# A minibinder at the surface of a Knr4/Smi1-like protein

The target is a Knr4/Smi1-like domain-containing protein from Streptomyces.

Target sequence: MAPPSPLTVEEWRAFLDEHNTNIFESAYVRVAIEEGTPLMSPERWEAGWAGAQPASEEAIVAVEERLEVRLPPSYRNFLKVSNGWEYVGPVDLFPLESIGWFTDLDEGLIEAWAGPEYFEEYLAVLKRCVLIGQDDGGSGCWWLLHVDGAGEDGECTAYGWWAGSGEVPERYDDFAALVRREAKTFL

Starting minibinder: MNFLLKIYYLQYFLKQVKYIYFKFLLLLAYLKENKDASPEEIKEKIERFLEKVEKVDKRFQKVEEILFK

Predicted structure:
């Protein structure tokens, strides 16, 4: 069994408090903002908190019903701490109200990749992904949950994808693994 | 080659260049503020920066092979 397990609500709270400190103490983030990069809304920057209010169980269930999926426990537990997040690695995580099927939210991108043979197996995967975050700066980084592959623990594969990199989506065992790896970047 | 993919490539490229530029500014600030640092510390900082540049360069070469062949 891999050492990283899905984060509980308490573990997410601790992780996000630490990540928030890392953002606001980062020399890289400070330089980027001073150079005019809009990494975070002015309200959150001034408040010193990159997160949002917790999502209710009712709000989570409503989205699951709308999308006809079950969201993995690690992602549900994150949402119970913060309904979205501005600046985690290369992306902002969407509030629950903004997540949806990747094909519904960015339909031209998947079709753009229909040509290369090495990408063919990922076309079907991407069509069954929920888009949960993207790069606010427009650099084409997407965070995705492949909801068809849930294991017995309810966790599904997560992907981080830089569409312009020429690379296939990078696979992570679950949402928590994706966040733990990528939160260290761009700091 | 698909025009949309070229747009995404340029956006990805600009993100990588901006990242390297900001890290370079941090390296310059470090050197200015740490003139008493040991040669070994300075060498390590420079080498870590150059490793980032090399990673970006390799990604560039790979993307060029995909998009422009």
């Amino acid at each position: 069994m891999a050492p990283p397990s899905p984060l509980t609500v308490e573990e997410w709270r601790a992780f996000l408090d630490e990540h928030n400190t890392n953002i606001f103490e980062s020399a890289y983030v400070r330089v980027a903002i001073e150079e005019g990069t809009p990494l975070m809304s002015p309200e959150r920057w001034e408040a010193g908190w990159a997160g949002a209010q917790p999502a209710s169980e009712e709000a989570i269930v409503a989205v699951e019903e709308r999308l006809e999926v079950r969201l993995p426990p690690s992602y549900r537990n994150f949402l119970k701490v913060s309904n979205g997040w501005e600046y985690v690695g290369p992306v902002d995580l969407f509030p629950l109200e903004s997540i949806g099927w990747f094909t519904d939210l960015d339909e031209g991108l998947i079709e753009a990749w229909a040509g290369p043979e090495y990408f063919e197996e990922y076309l079907a995967v991407l069509k069954r992904c929920v888009l949960i975050g993207q790069d606010d700066g427009g650099s084409g980084c997407w965070w995705l949950l492949h909801v068809d592959g849930a294991g017995e623990d309810g966790e599904c594969t997560a992907y981080g994808w830089w569409a312009g990199s020429g690379e296939v989506p990078e696979r992570y065992d679950d949402f928590a693994a994706l966040v733990r790896r990528e939160a260290k970047t761009f700091l | 080659m698909n025009f949309l993919l070229k747009i995404y490539y340029l956006q990805y490229f600009l993100k990588q260049v901006k990242y390297i530029y900001f890290k370079f500014l941090l390296l310059l600030a470090y050197l200015k503020e740490n003139k008493d640092a040991s040669p070994e510390e300075i060498k390590e900082k420079i080498e870590r920066f150059l490793e980032k540049v090399e990673k970006v360069d390799k990604r560039f070469q790979k993307v060029e092979e995909i998009l422009f062949k």

All structures and binding effects described here are computed predictions, and none has been measured.

## The patch around target Y28

Variant 1, Y19H + L26V: predicted binding improves greatly over the starting design. Binder Y19 lies against target Y28 and F186, and histidine keeps both contacts while adding a hydrogen bond to Y28. Further along the binder's first helix, V26 covers target A27, Y28 and V31, as the larger leucine did. Binder Y21 also gains contact with target E35, while binder K15 loses its salt bridge to target D135. The new hydrogen bond and a more compact fit may both help, but their effects cannot be separated. This variant becomes the current lead.

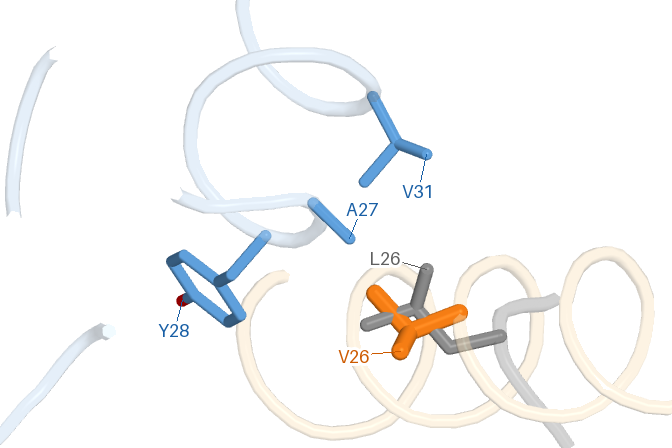
Binder L26V beside target A27, Y28 and V31, with the old side chain in gray, the new one in orange and target residues in blue. Here and below, any dashes link polar atoms that lie close in one sampled model; the text counts only contacts that most of the models share.

F22L + L25K is likely, relative to the current lead, about neutral for binding. The ring of binder F22 spans target Y28, V31, A32 and E35, and leucine reaches all but V31. At binder position 25, lysine retains the contact with target V31 and replaces packing against E35 with a salt bridge. Binder K15 regains its bridge to target D135, and binder K18 hydrogen-bonds to target T37. These polar gains may merely offset poorer hydrophobic coverage. Neither mutation is kept.

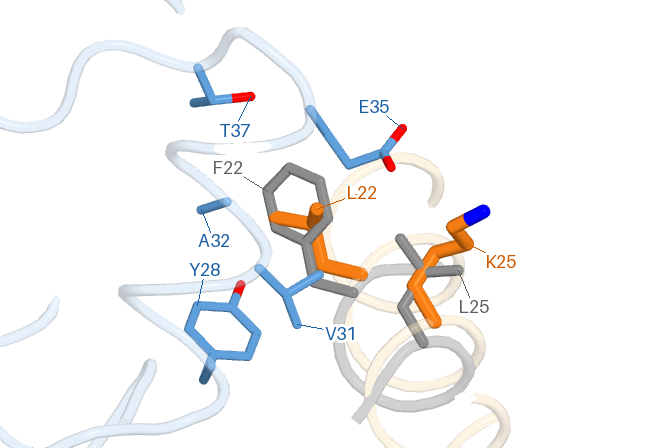
Binder F22L + L25K with target Y28, V31, A32, E35 and T37.

## Target W113, the G164 loop and the Y28 helix

Predicted binding under L5A + Y9L is impaired. Near the start of the first helix, binder A5 still touches target A112 and W113, as leucine did. Binder Y9 rests on target W113 and G164, whereas its replacement only grazes G164. Binder Y8 also loses a hydrogen bond to target D106, and binder K15 exchanges contact with target F186 for the D135 salt bridge. Shrinking both side chains plausibly leaves target W113 less well covered. The current lead stands.

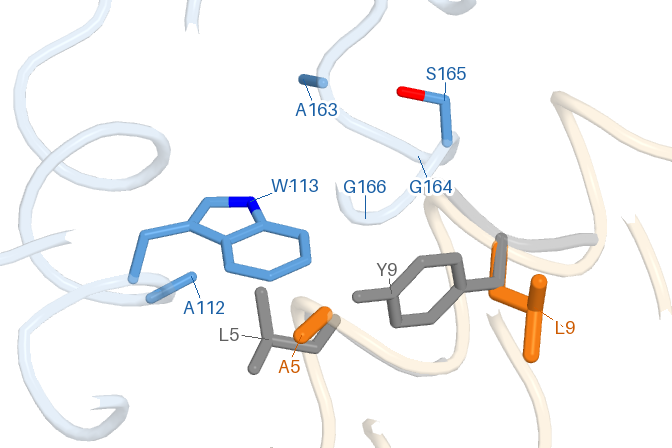
Binder L5A + Y9L near target A112, W113 and A163 through G166.

L25R + K62H sharply weakens predicted binding. In the current lead, binder L25 lies over target V31 and E35, and K62, on the binder's second helix, pairs with target E167. The variant cannot be placed reliably on the target, so its contacts offer no explanation. Histidine, shorter and mostly uncharged, would probably replace lysine poorly in a salt bridge, but the arginine may contribute too. Both mutations are dropped.

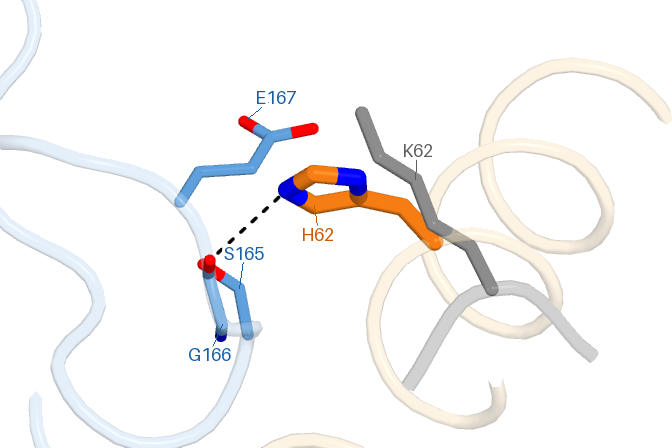
Binder K62H beside target S165, G166 and E167.

If the binder takes on Y12E + F22L, its engagement with the target will likely be severely impaired. Binder Y12 normally sits against target W162, G164 and S165, while binder F22 covers the target's Y28 helix. No dependable complex emerges for this variant. Because F22L is tolerated alongside L25K, suspicion falls on Y12E, which would put a charge that is costly to bury where an aromatic ring meets tryptophan. The current lead is unchanged.

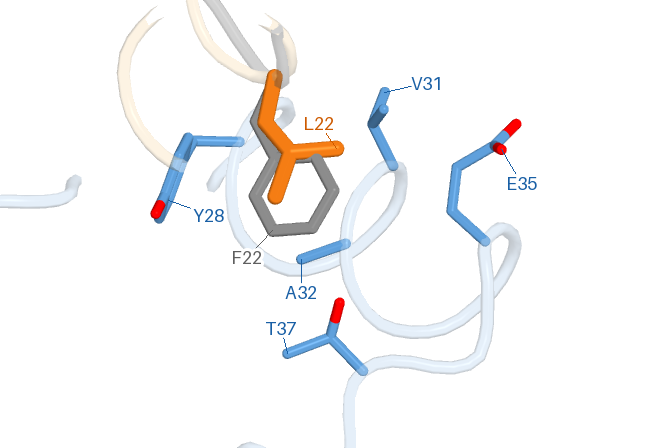
Binder F22L facing target Y28, V31, A32, E35 and T37.

Variant 6, L5Q + K23Q: predicted binding improves over the current lead. Binder L5 makes only nonpolar contact with target A112 and W113. Glutamine still leans on W113 and also hydrogen-bonds to the A112 backbone, as binder N2 now does too. At binder position 23, glutamine stays against target Y28 but gives up lysine's hydrogen bond to the target L187 backbone. The bond from binder Y8 to target D106 also disappears. Better anchoring at target A112 may outweigh these losses, although neither mutation is tested alone. Both are carried into the new lead.

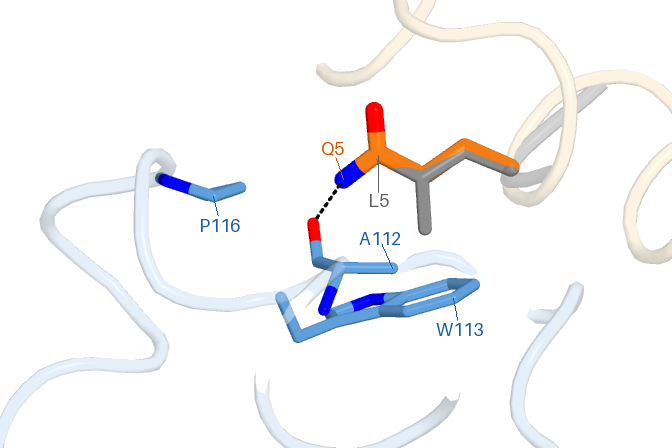
Binder L5Q with target A112, W113 and P116.

F22Y + V26K is likely, relative to the current lead, highly detrimental to binding. Binder F22 and V26 together cover a largely nonpolar helical face that includes target A27, Y28, V31 and A32. The variant adds a hydroxyl to one side chain and replaces the other with a long, charged one, and its placement becomes uncertain. Lysine seems the greater mismatch for this surface, an inference from chemistry alone. The pair is discarded.

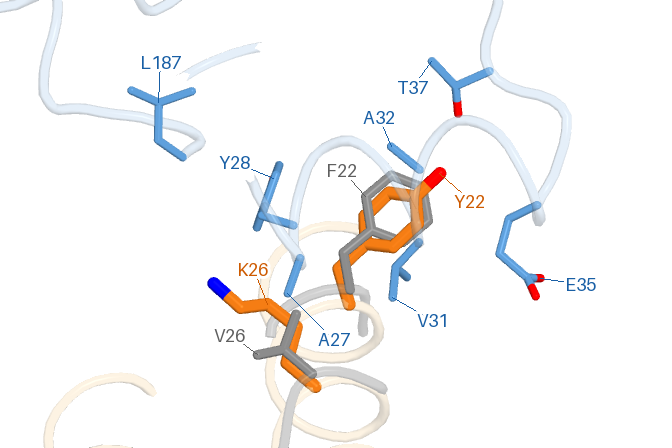
Binder F22Y + V26K, overlaid on the earlier design's pose, near target A27, Y28, V31, A32 and E35.

## The loops bearing target S139 and E167

Modelled binding under Y9R + Q11N is impaired. Binder Y9 only brushes target G164 in the current lead, while arginine settles against it and hydrogen-bonds to its backbone. Binder N11 keeps glutamine's contact with target S139. Nearby, however, binder Y8 loses target G140 and A163, and binder K15 loses target S139. The added hydrogen bond may come at the expense of neighbouring packing, and the variant is not adopted.

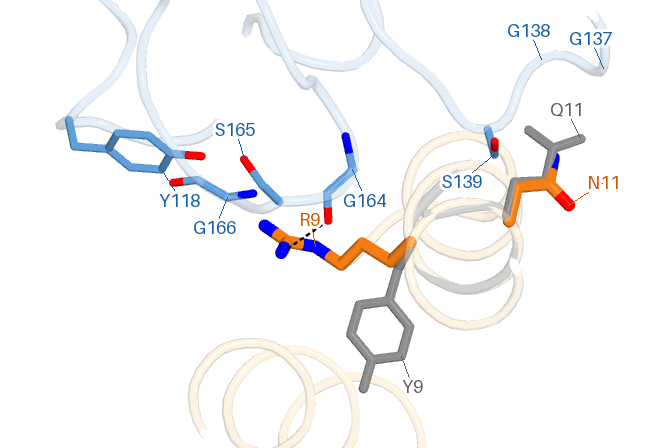
Binder Y9R + Q11N with target G137 through S139 and G164 through G166.

K62S + I66V weakens predicted binding. Both mutations shorten side chains on the binder's second helix. Serine loses lysine's salt bridge to target E167 and scarcely reaches that residue. Valine loses isoleucine's contact with target G166, making only a glancing one with Y118, and binder Y8 parts from target G140. The second helix appears to need reach, positive charge or both to engage this loop, so binder K62 and I66 stay.

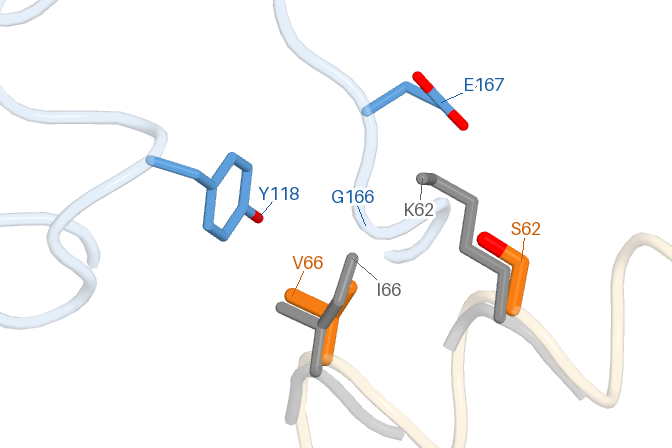
Binder K62S + I66V beside target Y118, G166 and E167.

## The surfaces around target W142 and V31

With Y8H + L25F, the binder's engagement with the target will likely be greatly impaired. In the current lead, binder Y8 nestles among target L109, W113, G140, W142 and A163, and binder L25 meets target V31 and E35. The variant yields no trustworthy bound arrangement. A smaller, more polar ring may fill the tyrosine's site poorly, but crowding by phenylalanine cannot be excluded. Neither mutation is retained.

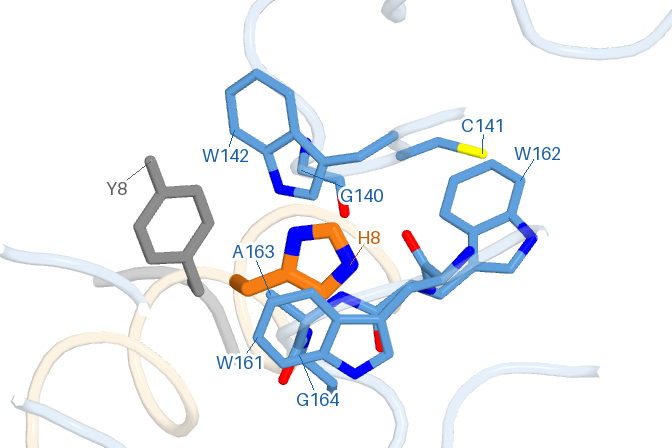
Binder Y8H, overlaid on the earlier design's pose, near target G140, W142, W162 and A163.

Variant 11, F22Y + L25S: predicted binding deteriorates versus the current lead. Binder Y22 preserves phenylalanine's contacts and adds a hydrogen bond to target T37. Binder S25 still touches target V31 but no longer E35, and binder V63 loses target S165. Reduced packing may cost more than the new bond returns, and the pair is set aside. That tyrosine can be accommodated here also points toward V26K as the larger problem in F22Y + V26K.

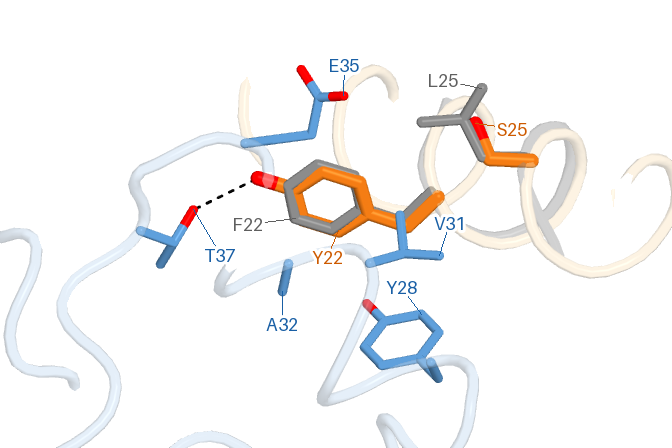
Binder F22Y + L25S with target Y28, V31, A32, E35 and T37.

Y8W + Y9W is likely, relative to the current lead, very detrimental to binding. Binder Y8 is already closely surrounded, whereas binder Y9 just skims target G164. With tryptophan at both positions, the model finds no reliable way to seat the binder. Excess bulk is a reasonable guess, though there are no new contacts to confirm it. Both tyrosines remain.

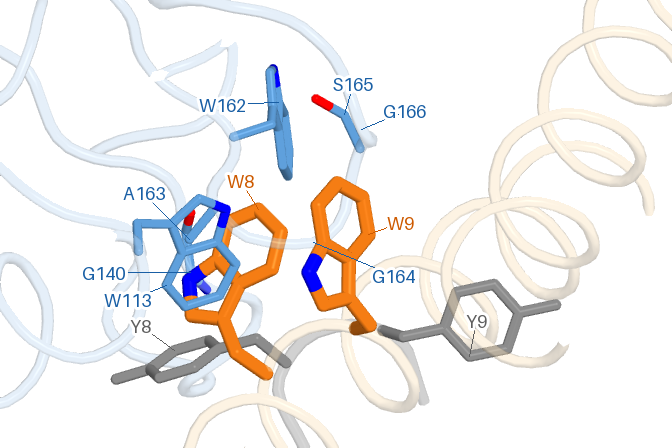
Binder Y8W + Y9W, overlaid on the earlier design's pose, near target W113, G140 and W162 through G166.

Predicted binding under Y8L + L67I is severely impaired. Binder L8 keeps only target L109 of the tyrosine's partners, losing W113, G140, W142 and A163, and binder Q11 separates from target S139. Position 67, on the binder's second helix, makes no consistent target contact before or after. Loss of the aromatic ring is therefore the likelier cause, in keeping with the poor showing of the other variants that replace binder Y8. The current lead stands.

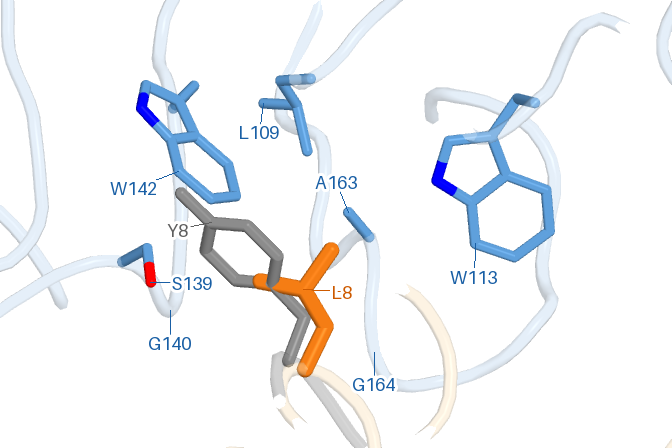
Binder Y8L among target L109, W113, G140, W142 and A163.

## Target W162, F186 and the flanks of the interface

K15F + Q16F improves predicted binding. Midway along the first helix, binder K15 lies along target S139, W162 and F186 and, in the current lead, forms a salt bridge with D135. Phenylalanine keeps the packing without the bridge. Binder Q16 has no lasting target contact, but F16 reaches target W162 and F186. Binder Q11 gains packing with target G138 and G140, and binder I66 with target E167, while binder Y8 loses target W113, G140 and A163. The enlarged aromatic cluster plausibly more than repays these losses, though the share of each ring is unknown. This variant becomes the current lead.

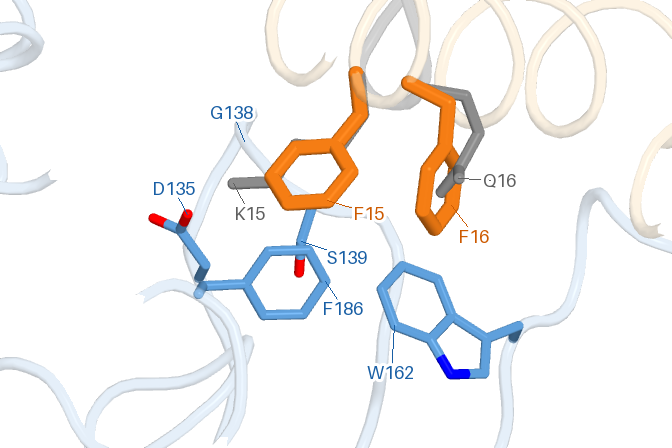
Binder K15F + Q16F with target D135, G138, S139, W162 and F186.

If the binder takes on N2S + Q23N, its engagement with the target will likely be preserved. In the binder's N-terminal loop, serine loses asparagine's hydrogen bond to the target A112 backbone and makes only faint contact there. Binder N23 rests on target Y28 as glutamine did. The lost bond seems to matter little in this setting, but the pair offers no clear gain and is not kept.

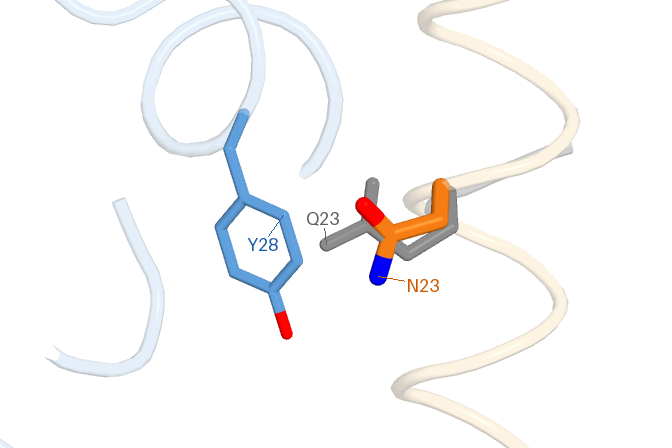
Binder Q23N beside target Y28.

## The interface as a whole

The best design overall carries L5Q + K15F + Q16F + Y19H + K23Q + L26V. It is predicted to bind far better than the starting design, and its interface is modelled with confidence.

Final sequence: MNFLQKIYYLQYFLFFVKHIYFQFLVLLAYLKENKDASPEEIKEKIERFLEKVEKVDKRFQKVEEILFK

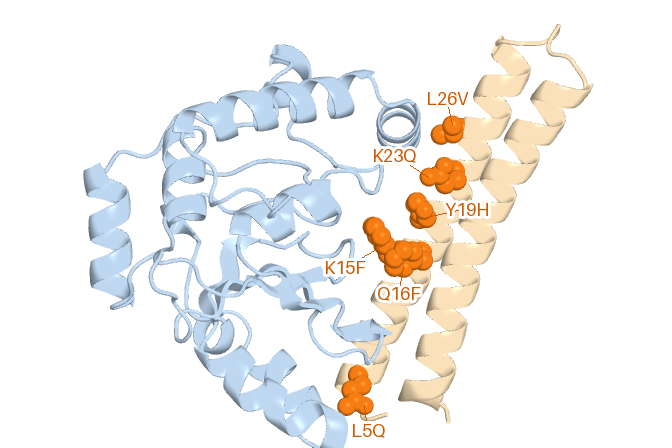
The final complex, with the target in pale blue, the binder in pale orange and side chains that differ from the start as orange spheres.

The predictions favor a first helix with a largely aromatic binding face. Binder Y8 meets target L109 and W142, binder Y12 meets target W162, and binder F15 and F16 share target W162 and F186. Binder F22, L25 and a compact V26 cover the target's Y28 helix. Polar residues appear most useful where they both pack and hydrogen-bond, as binder Q5 does at target A112 and W113, Q11 at target G138, and H19 at target Y28. On the second helix, the models prefer binder K62 opposite target E167 and I66 against target G166.

Because the mutations come in pairs, preferences at single positions remain inferences. Within that limit, the predictions argue against replacing binder Y8, putting charge at binder positions 12 or 26, or shortening the binder's side chains at 62 and 66 together. They also give little reason to add a hydrogen bond or salt bridge to a design at the expense of its hydrophobic coverage of the target.